Student: A phenylalanine on one of the target's strands meets both chains of this antibody Fv. The target is a PqqD family protein from Cohnella faecalis.

Target sequence: MGGYIVSVVYRRLDQVEVVELDGETLVLNPETFAVTKLNEVGGWVWRTMDDCATFEQLEQRMTETFDADRRRMSADLTLFLNEMIGIGLIKIAKDTE

Starting binder: VH: QVQLVQSGAEVKKPGSSVKVSCKASGGSISISRVSWVRQAPGQGLEWMGWIFAVRDKTNYAQKFQGRVIITADESSNTAYMELNSLKSEDTAVYYCAKPRFIEISRGLFTSGPALTIWGQGTMVTVSS VL: DIVLTQTPLSLPVSLGDQASISCRSSQSLLNSNGNTYLHWYLQKPGQSPKLLIYKVSNRASGVPDRFSGSGSGTDFTLKISRVEAEDLGVYFCSQRTSRATITFGAGTKLELK

Folding the sequences together gives this model.
């Protein structure tokens, strides 16, 4: 019997509106009507979530894209995802059962 | 610090229109929902609508649908509220108001849930 | 539309008194995300409204801790533990619907006896 590991899957909020302006990404939350401004790196993470769902996938893509310390990038990604969950733009989806 | 400065008081006749301006400084008006709120003498606050100019989107209170037009000019950083077919009941102070952006972490800002920045108000008097 | 009913409409006080203002909503203001978008504003004579409390109980920047908000669902309360002269004016509760419409209560005038 093989082991089972639950991967944490991150999902963006459905039906957000996105505007790119002056190197920033503006995300309109359709539930709260808040506007969130993401800097270039935050916007990149947001767009990369078209293809990636887990922390490990996002982290790997970041190391391939940015020339920065891996431990710093992992810490920044963790903070970003947690803050985005807190404002309701990203949620954790169950990937098991 | 974002500030909103409105055009001066106006006296209007019934049946005419008024257009009040709201100029922002210290931040772009187009990336926020700018609301218009009025207050008749001795009465409470009444929300009229908002504009979200970066998406060219407006939303009007049902009471004002068909009479109010809210616009914005990004080049002058100014929002406008036009109220048509004026009646004496439209005598009020008209305010523009918007939320402030809050930094929740470095490089990450979100607009607050409430109207934190208000213009000084514009008195519009409708009389014969 | 959601109706907000404030009581009392006039609240005469002496300086130093505790004051309590009620706001009742015709529908629950609890959003599916767990937040409640009920806010309190103060309008002093001759001034624009100023935010005091957002999302039921959070004081806006610069608001003294003698102001507190509480409540859930349809019933909300603003309290002032010790009224000062600068607190006089009209208090409005406000809410935002899921369709981004805004409504205000009729206001409560806090005034000296």
């Amino acid at each position: 019997m093989g082991g089972y590991i639950v991967s944490v899957v991150y999902r963006r909020l459905d039906q957000v509106e996105v505007v790119e302006l002056d190197g920033e990404t503006l995300v309109l939350n359709p539930e709260t009507f808040a506007v969130t401004k993401l800097n270039e790196v935050g916007g990149w993470v947001w767009r990369t979530m078209d293809d990636c769902a887990t922390f490990e996938q996002l982290e790997q893509r970041m190391t391939e894209t940015f020339d920065a310390d891996r431990r710093r990038m992992s810490a920044d990604l963790t903070l970003f995802l947690n803050e985005m969950i807190g404002i309701g733009l990203i949620k954790i989806a169950k990937d098991t059962e | 610090q974002v500030q909103l400065v409105q055009s001066g008081a106006e006296v209007k006749k019934p049946g005419s229109s008024v257009k009040v301006s709201c100029k922002a400084s210290g931040g772009s008006i187009s990336i926020s929902r700018v609301s218009w709120v009025r207050q008749a003498p001795g009465q409470g606050l009444e929300w009229m609508g908002w504009i979200f100019a970066v998406r060219d989107k407006t939303n009007y209170a049902q009471k004002f649908q068909g009479r109010v037009i809210i616009t914005a000019d990004e080049s002058s950083n100014t929002a406008y509220m036009e109220l048509n077919s004026l009646k004496s009941e439209d005598t009020a102070v008209y305010y523009c108001a918007k939320p402030r952006f809050i930094e929740i972490s470095r490089g990450l800002f979100t607009s607050g849930p409430a109207l934190t920045i208000w213009g000084q108000g514009t008195m519009v008097t409708v009389s014969s | 539309d959601i109706v907000l009913t404030q009581t009392p409409l006039s609240l005469p006080v002496s300086l130093g008194d505790q004051a309590s203002i009620s706001c009742r909503s015709s529908q629950s203001l609890l959003n599916s995300n767990g937040n409640t978008y009920l806010h309190w504003y103060l309008q002093k004579p001759g001034q624009s409204p100023k935010l005091l409390i957002y999302k039921v109980s959070n004081r806006a920047s610069g608001v003294p801790d003698r102001f507190s908000g509480s409540g859930s669902g349809t019933d909300f309360t603003l309290k002032i533990s010790r009224v000062e002269a600068e607190d006089l004016g009209v208090y409005f509760c406000s809410q935002r619907t899921s369709r981004a419409t805004i409504t205000f209560g009729a206001g409560t005038k806090l005034e000296l006896k």

What surrounds that phenylalanine?

Tutor: Numbering runs sequentially along each chain, with HC and LC marking the binder's heavy and light chains. Target Phe33 touches HC Arg33, LC Arg96 and LC Ala100. Nearby, CDR-H3 hydrogen-bonds to the backbone of target Val35, Lys37 and Asn39, while CDR-H2 reaches target Glu17 and Leu28. All structures and binding effects here are computed from models, not measured.

Student: For the first step, is binding preserved with HC S111I?

Tutor: No, it's predicted to be reduced, so we keep the starting design. HC Ser111 bonds to the backbone of target Val35 through both its own backbone and its hydroxyl. Isoleucine keeps only the backbone bond, and the pose shifts, breaking the salt bridge from HC Lys57 to target Glu17. A small polar side chain may fit better here.

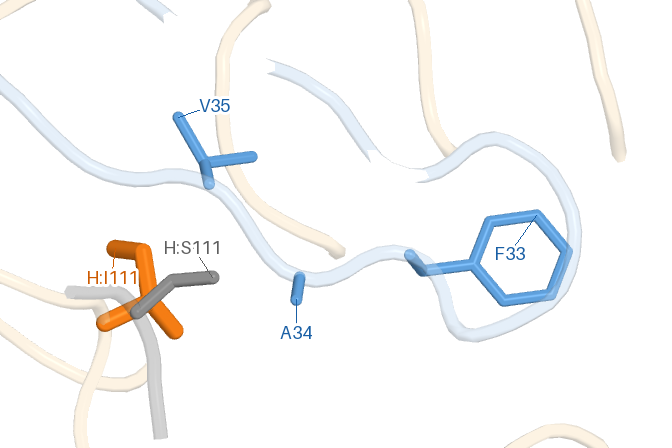
HC S111I beside target Phe33, Ala34 and Val35, with the old side chain gray, the new one orange and the target's residues blue. In every panel, a dashed line is a polar contact in that particular model; the text goes by what most predictions agree on, which may be fewer bonds.

Student: Is HC F101L + HC L108T a tighter or a looser binder?

Tutor: Much looser, by prediction. HC Phe101 lies against target Val35 and Lys37, whereas leucine only grazes Val35. Threonine at HC 108 gives up target Glu83 and Met84 for Leu38 and a hydrogen bond to Asn39. Both edits shrink hydrophobic side chains, and either could be responsible.

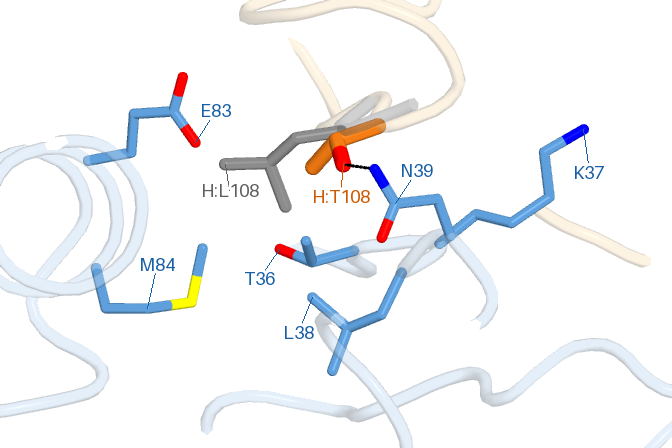
HC L108T with target Leu38, Asn39, Glu83 and Met84.

Student: How does HC K57R change affinity?

Tutor: It's predicted to raise it, making this the best design so far. Both lysine and arginine form a salt bridge with target Glu17, so the contacts alone don't explain the gain. Arginine's broad guanidinium group may meet the carboxylate more favorably.

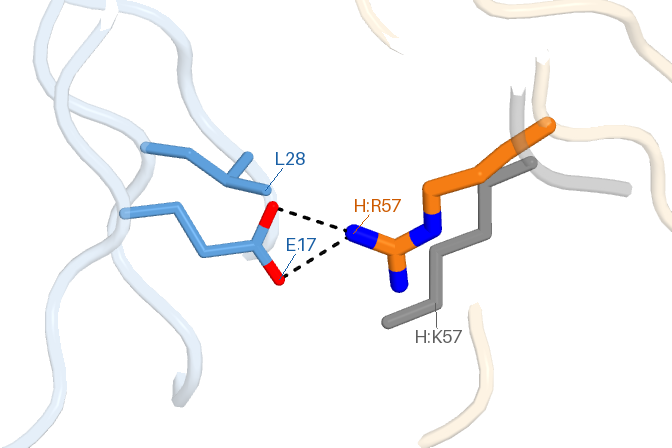
HC K57R near target Glu17 and Leu28.

Student: I need something at least as good as the best design so far. Does HC R55F clear that bar?

Tutor: Yes, it roughly matches it in the predictions, though we don't adopt it. HC Arg55 touches target Val19 and forms a salt bridge with Glu17. Phenylalanine loses the bridge but extends to target Leu28 and Val35, so added hydrophobic contact may offset the missing charge.

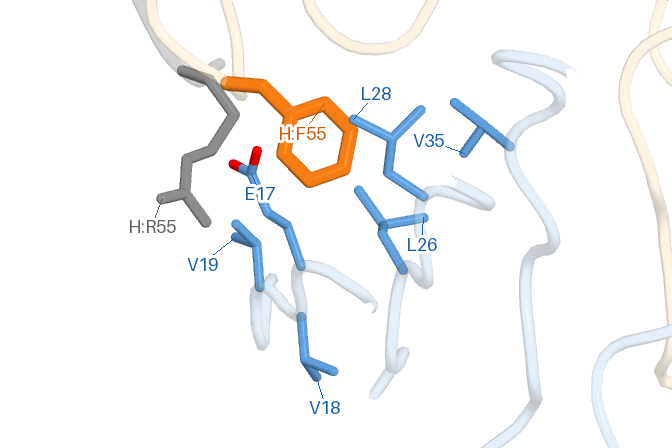
HC R55F among target Glu17, Val19, Leu28 and Val35.

Student: Does binding survive HC F101D?

Tutor: It's predicted to fall sharply. The ring's contacts with target Val35 and Lys37 vanish, and aspartate finds no lasting partner, even with that lysine nearby. This spot seems to favor a broad nonpolar surface over an opposite charge.

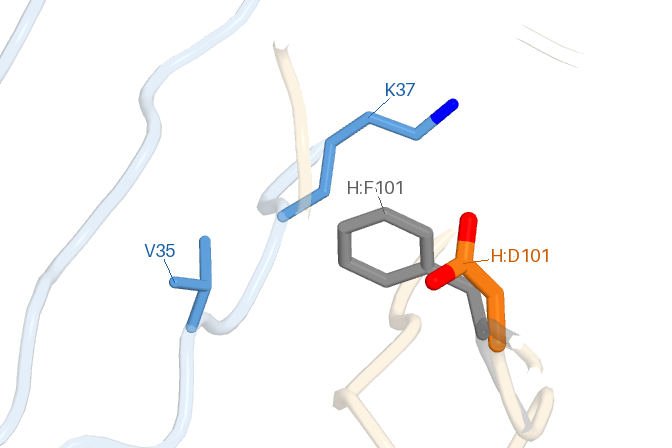
HC F101D opposite target Val35 and Lys37.

Student: Tighter or looser with HC R57G + LC R99Y?

Tutor: Looser, as modelled. Glycine removes the salt bridge from HC 57 to target Glu17. At LC 99, where arginine only brushes target Phe33, tyrosine rests against both Glu31 and Phe33. The lost bridge may outweigh that gain, but this step can't separate them.

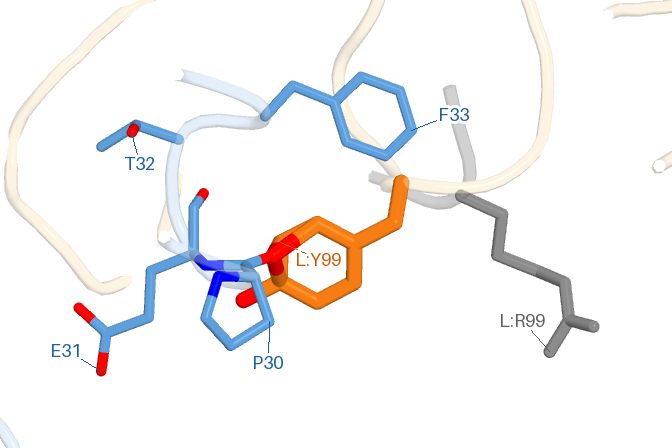
LC R99Y beside target Glu31 and Phe33.

Student: What does HC V54S + HC G107N do to affinity?

Tutor: It's expected to lower it greatly. Beforehand, HC Val54 lightly touches target Val19, and HC Gly107 shares a backbone hydrogen bond with target Asn39. The variant can't be placed reliably, so its contacts are unknown. The loop may need glycine's flexibility, although the serine could also matter.

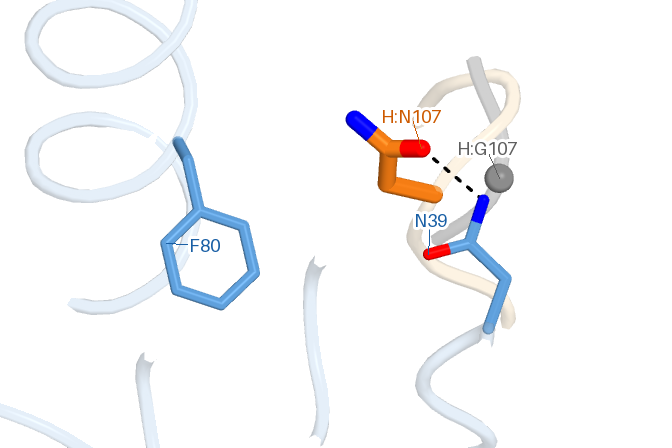
HC G107N with target Asn39 and Phe80.

Student: Does HC F52Y measure up to the best design so far?

Tutor: No, it's predicted to fall far short. Tyrosine touches target Leu28 and Val35 just as phenylalanine does, so the contacts offer no explanation. Possibly the added hydroxyl is costly to bury in this hydrophobic patch.

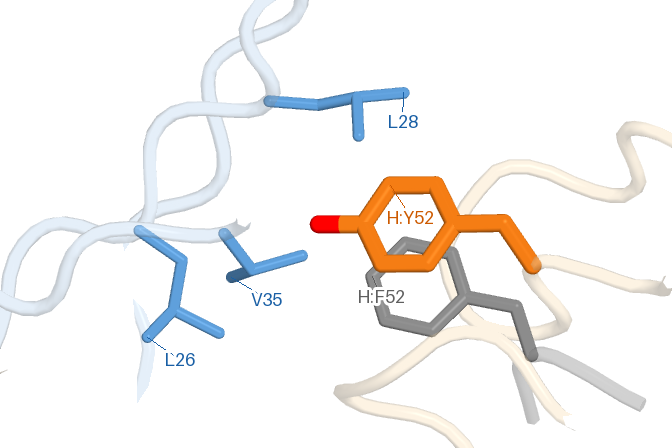
HC F52Y against target Leu26, Leu28 and Val35.

Student: Is binding preserved in HC F109P?

Tutor: No, predicted binding drops steeply, and no dependable pose emerges. HC Phe109 normally lies against target Lys37 and pairs with its backbone. Proline lacks the aromatic ring and a backbone NH, and it restricts the chain, so it plausibly disrupts that pairing.

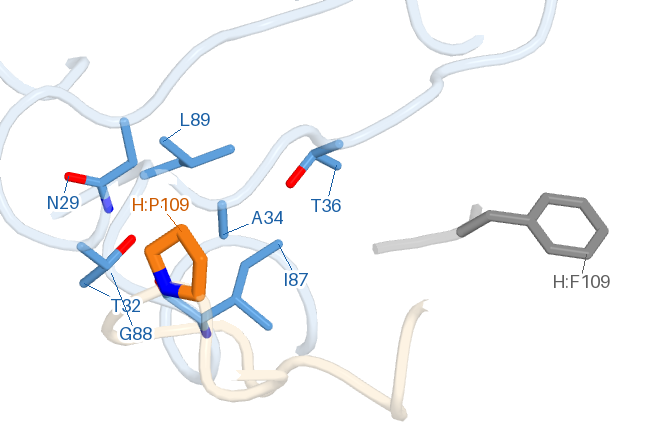
HC F109P laid onto the earlier design's pose, near target Ala34, Thr36 and Ile87.

Student: Does HC I104V + LC R96H bind more tightly or more loosely?

Tutor: More loosely, the model suggests. The shorter valine touches target Glu83 in place of Ile87, and histidine loses the hydrogen bond from LC Arg96 to the backbone of target Thr32. Either loss of reach could contribute.

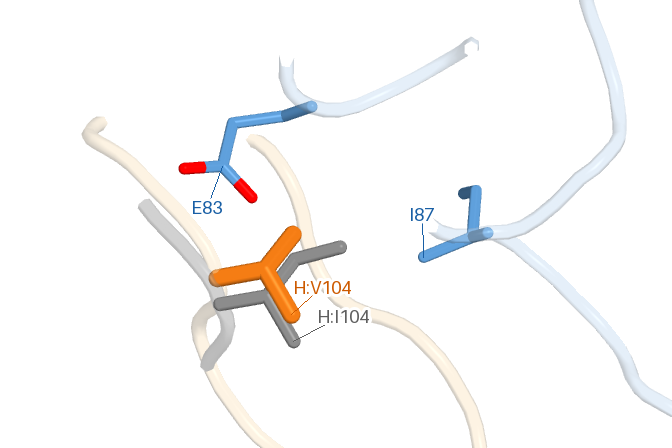
HC I104V near target Glu83 and Ile87.

Student: How does affinity respond to HC F52T + LC N31R?

Tutor: It's predicted to drop a long way. Threonine keeps target Leu28 and bonds to the backbone of target Phe33, but loses Val35. LC Asn31 skims target Glu31, while arginine makes no stable contact. Losing the HC 52 ring is a plausible cause, though it isn't isolated here.

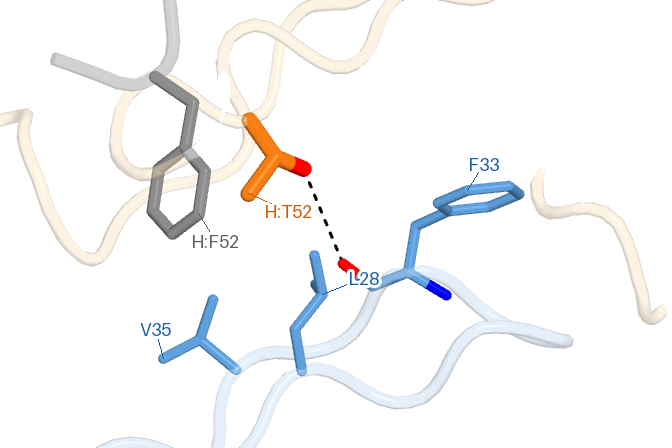
HC F52T with target Leu28, Phe33 and Val35.

Student: Does HC G112S + LC N31F clear the bar?

Tutor: Yes, it's predicted to surpass it, and becomes the best design so far. Neither glycine nor serine at HC 112 holds a target contact, and phenylalanine only skims target Glu31, as asparagine does. Elsewhere, HC Ile104 gains target Glu83, while HC Thr110 loses a bond to target Val35. These contacts don't explain the improvement, and neither edit can take sole credit.

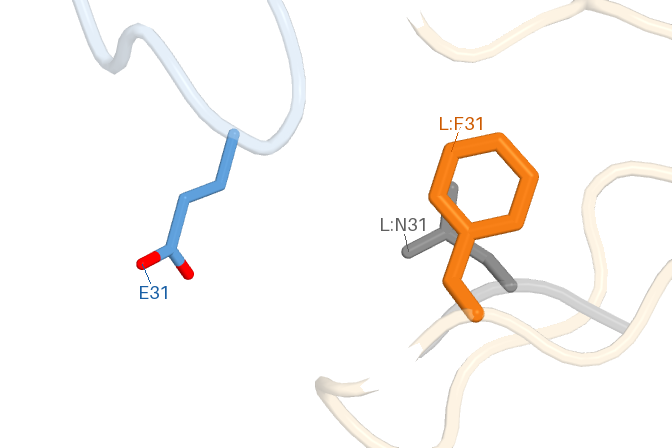
LC N31F beside target Glu31.

Student: Does binding hold up with HC R57K + HC I104Y?

Tutor: No, it's computed to weaken. This time lysine at HC 57 doesn't maintain the salt bridge to target Glu17. Tyrosine keeps isoleucine's contact with target Ile87 but loses Glu83. That fits the earlier preference for arginine, though tyrosine may share the cost.

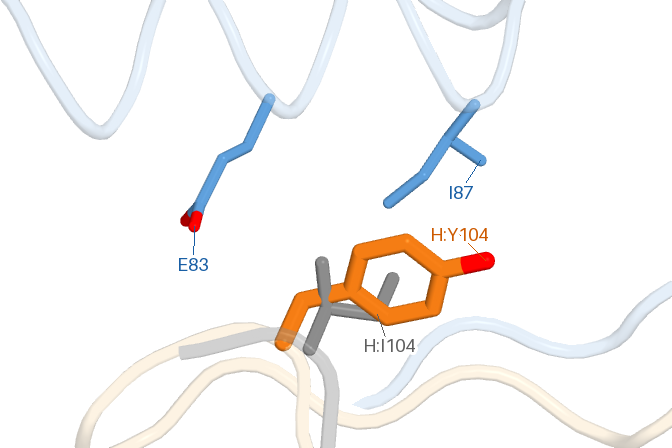
HC I104Y near target Glu83 and Ile87.

Student: Is HC L108M tighter or looser?

Tutor: Neither; predicted affinity is about the same, so leucine stays. Methionine keeps target Glu83 and Met84 and adds Leu38 and Phe80, while HC Ile104 loses target Glu83. Either hydrophobic side chain seems to suit this spot, and extra contacts needn't bring a gain.

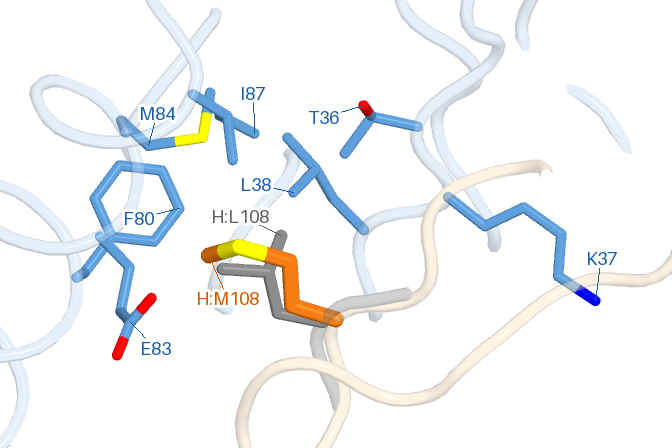
HC L108M among target Leu38, Phe80, Glu83 and Met84.

Student: How does HC F52I + HC S111Y affect affinity?

Tutor: It's expected to lower it substantially. Isoleucine leaves target Leu28 and Val35 for Phe33. Tyrosine lies against target Ala34 and Val35 but loses serine's hydrogen bonds to Val35. Both positions have been sensitive before, so both may contribute.

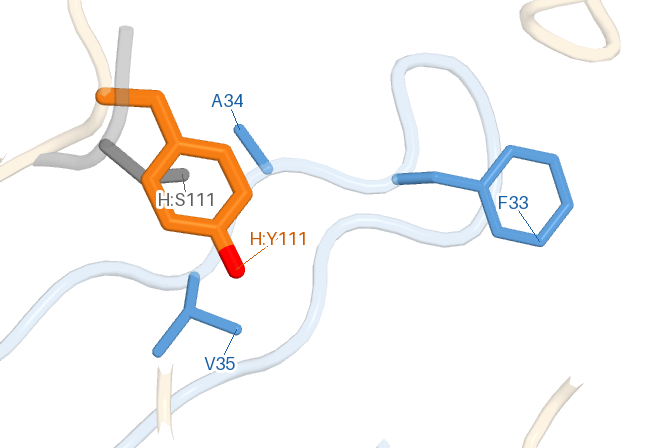
HC S111Y beside target Phe33, Ala34 and Val35.

Student: Is HC S111A at least as good as the best design so far?

Tutor: No, it falls short in the predictions. Alanine keeps the backbone pairing with target Val35 but lacks the hydroxyl's bond, and HC Thr110 loses its hydrogen bond to target Thr36. A new salt bridge from HC Arg106 to target Asp76 doesn't compensate. Since even a small replacement does worse, the hydroxyl itself probably matters.

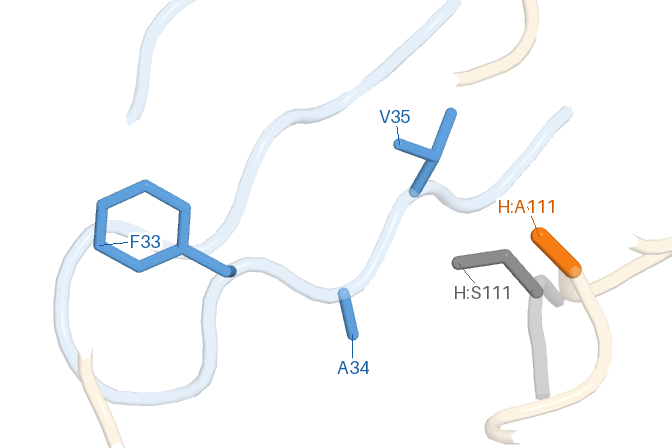
HC S111A beside target Phe33, Ala34 and Val35.

Student: Which design comes out best overall?

Tutor: The one carrying HC K57R + HC G112S + LC N31F. It's predicted to bind better than the start, with a confidently modelled interface.

Final sequence: VH: QVQLVQSGAEVKKPGSSVKVSCKASGGSISISRVSWVRQAPGQGLEWMGWIFAVRDRTNYAQKFQGRVIITADESSNTAYMELNSLKSEDTAVYYCAKPRFIEISRGLFTSSPALTIWGQGTMVTVSS VL: DIVLTQTPLSLPVSLGDQASISCRSSQSLLFSNGNTYLHWYLQKPGQSPKLLIYKVSNRASGVPDRFSGSGSGTDFTLKISRVEAEDLGVYFCSQRTSRATITFGAGTKLELK

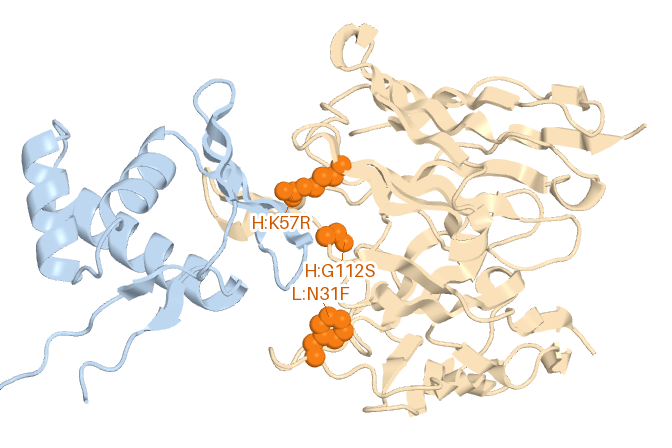
The whole final complex, with the target pale blue, the binder pale orange and the side chains that differ from the start as orange spheres.

Student: So what does this target want from a binder?

Tutor: The predictions favor a CDR-H3 whose backbone pairs with target Val35, Lys37 and Asn39, with a small hydroxyl-bearing serine at HC 111. They favor phenylalanine at HC 52, over target Leu28 and Val35, and at HC 101, over target Val35 and Lys37. Target Glu17 is best met by arginine at HC 57, while HC 55 accepts arginine or phenylalanine, and HC 108 takes leucine or methionine against target Glu83 and Met84.

They argue against tyrosine at HC 52, aspartate at HC 101, proline at HC 109 and losing the HC 111 hydroxyl. More tentatively, because the evidence comes from paired edits, they favor keeping HC Ile104, HC Gly107 and LC Arg96, and adopting HC Ser112 and LC Phe31 together.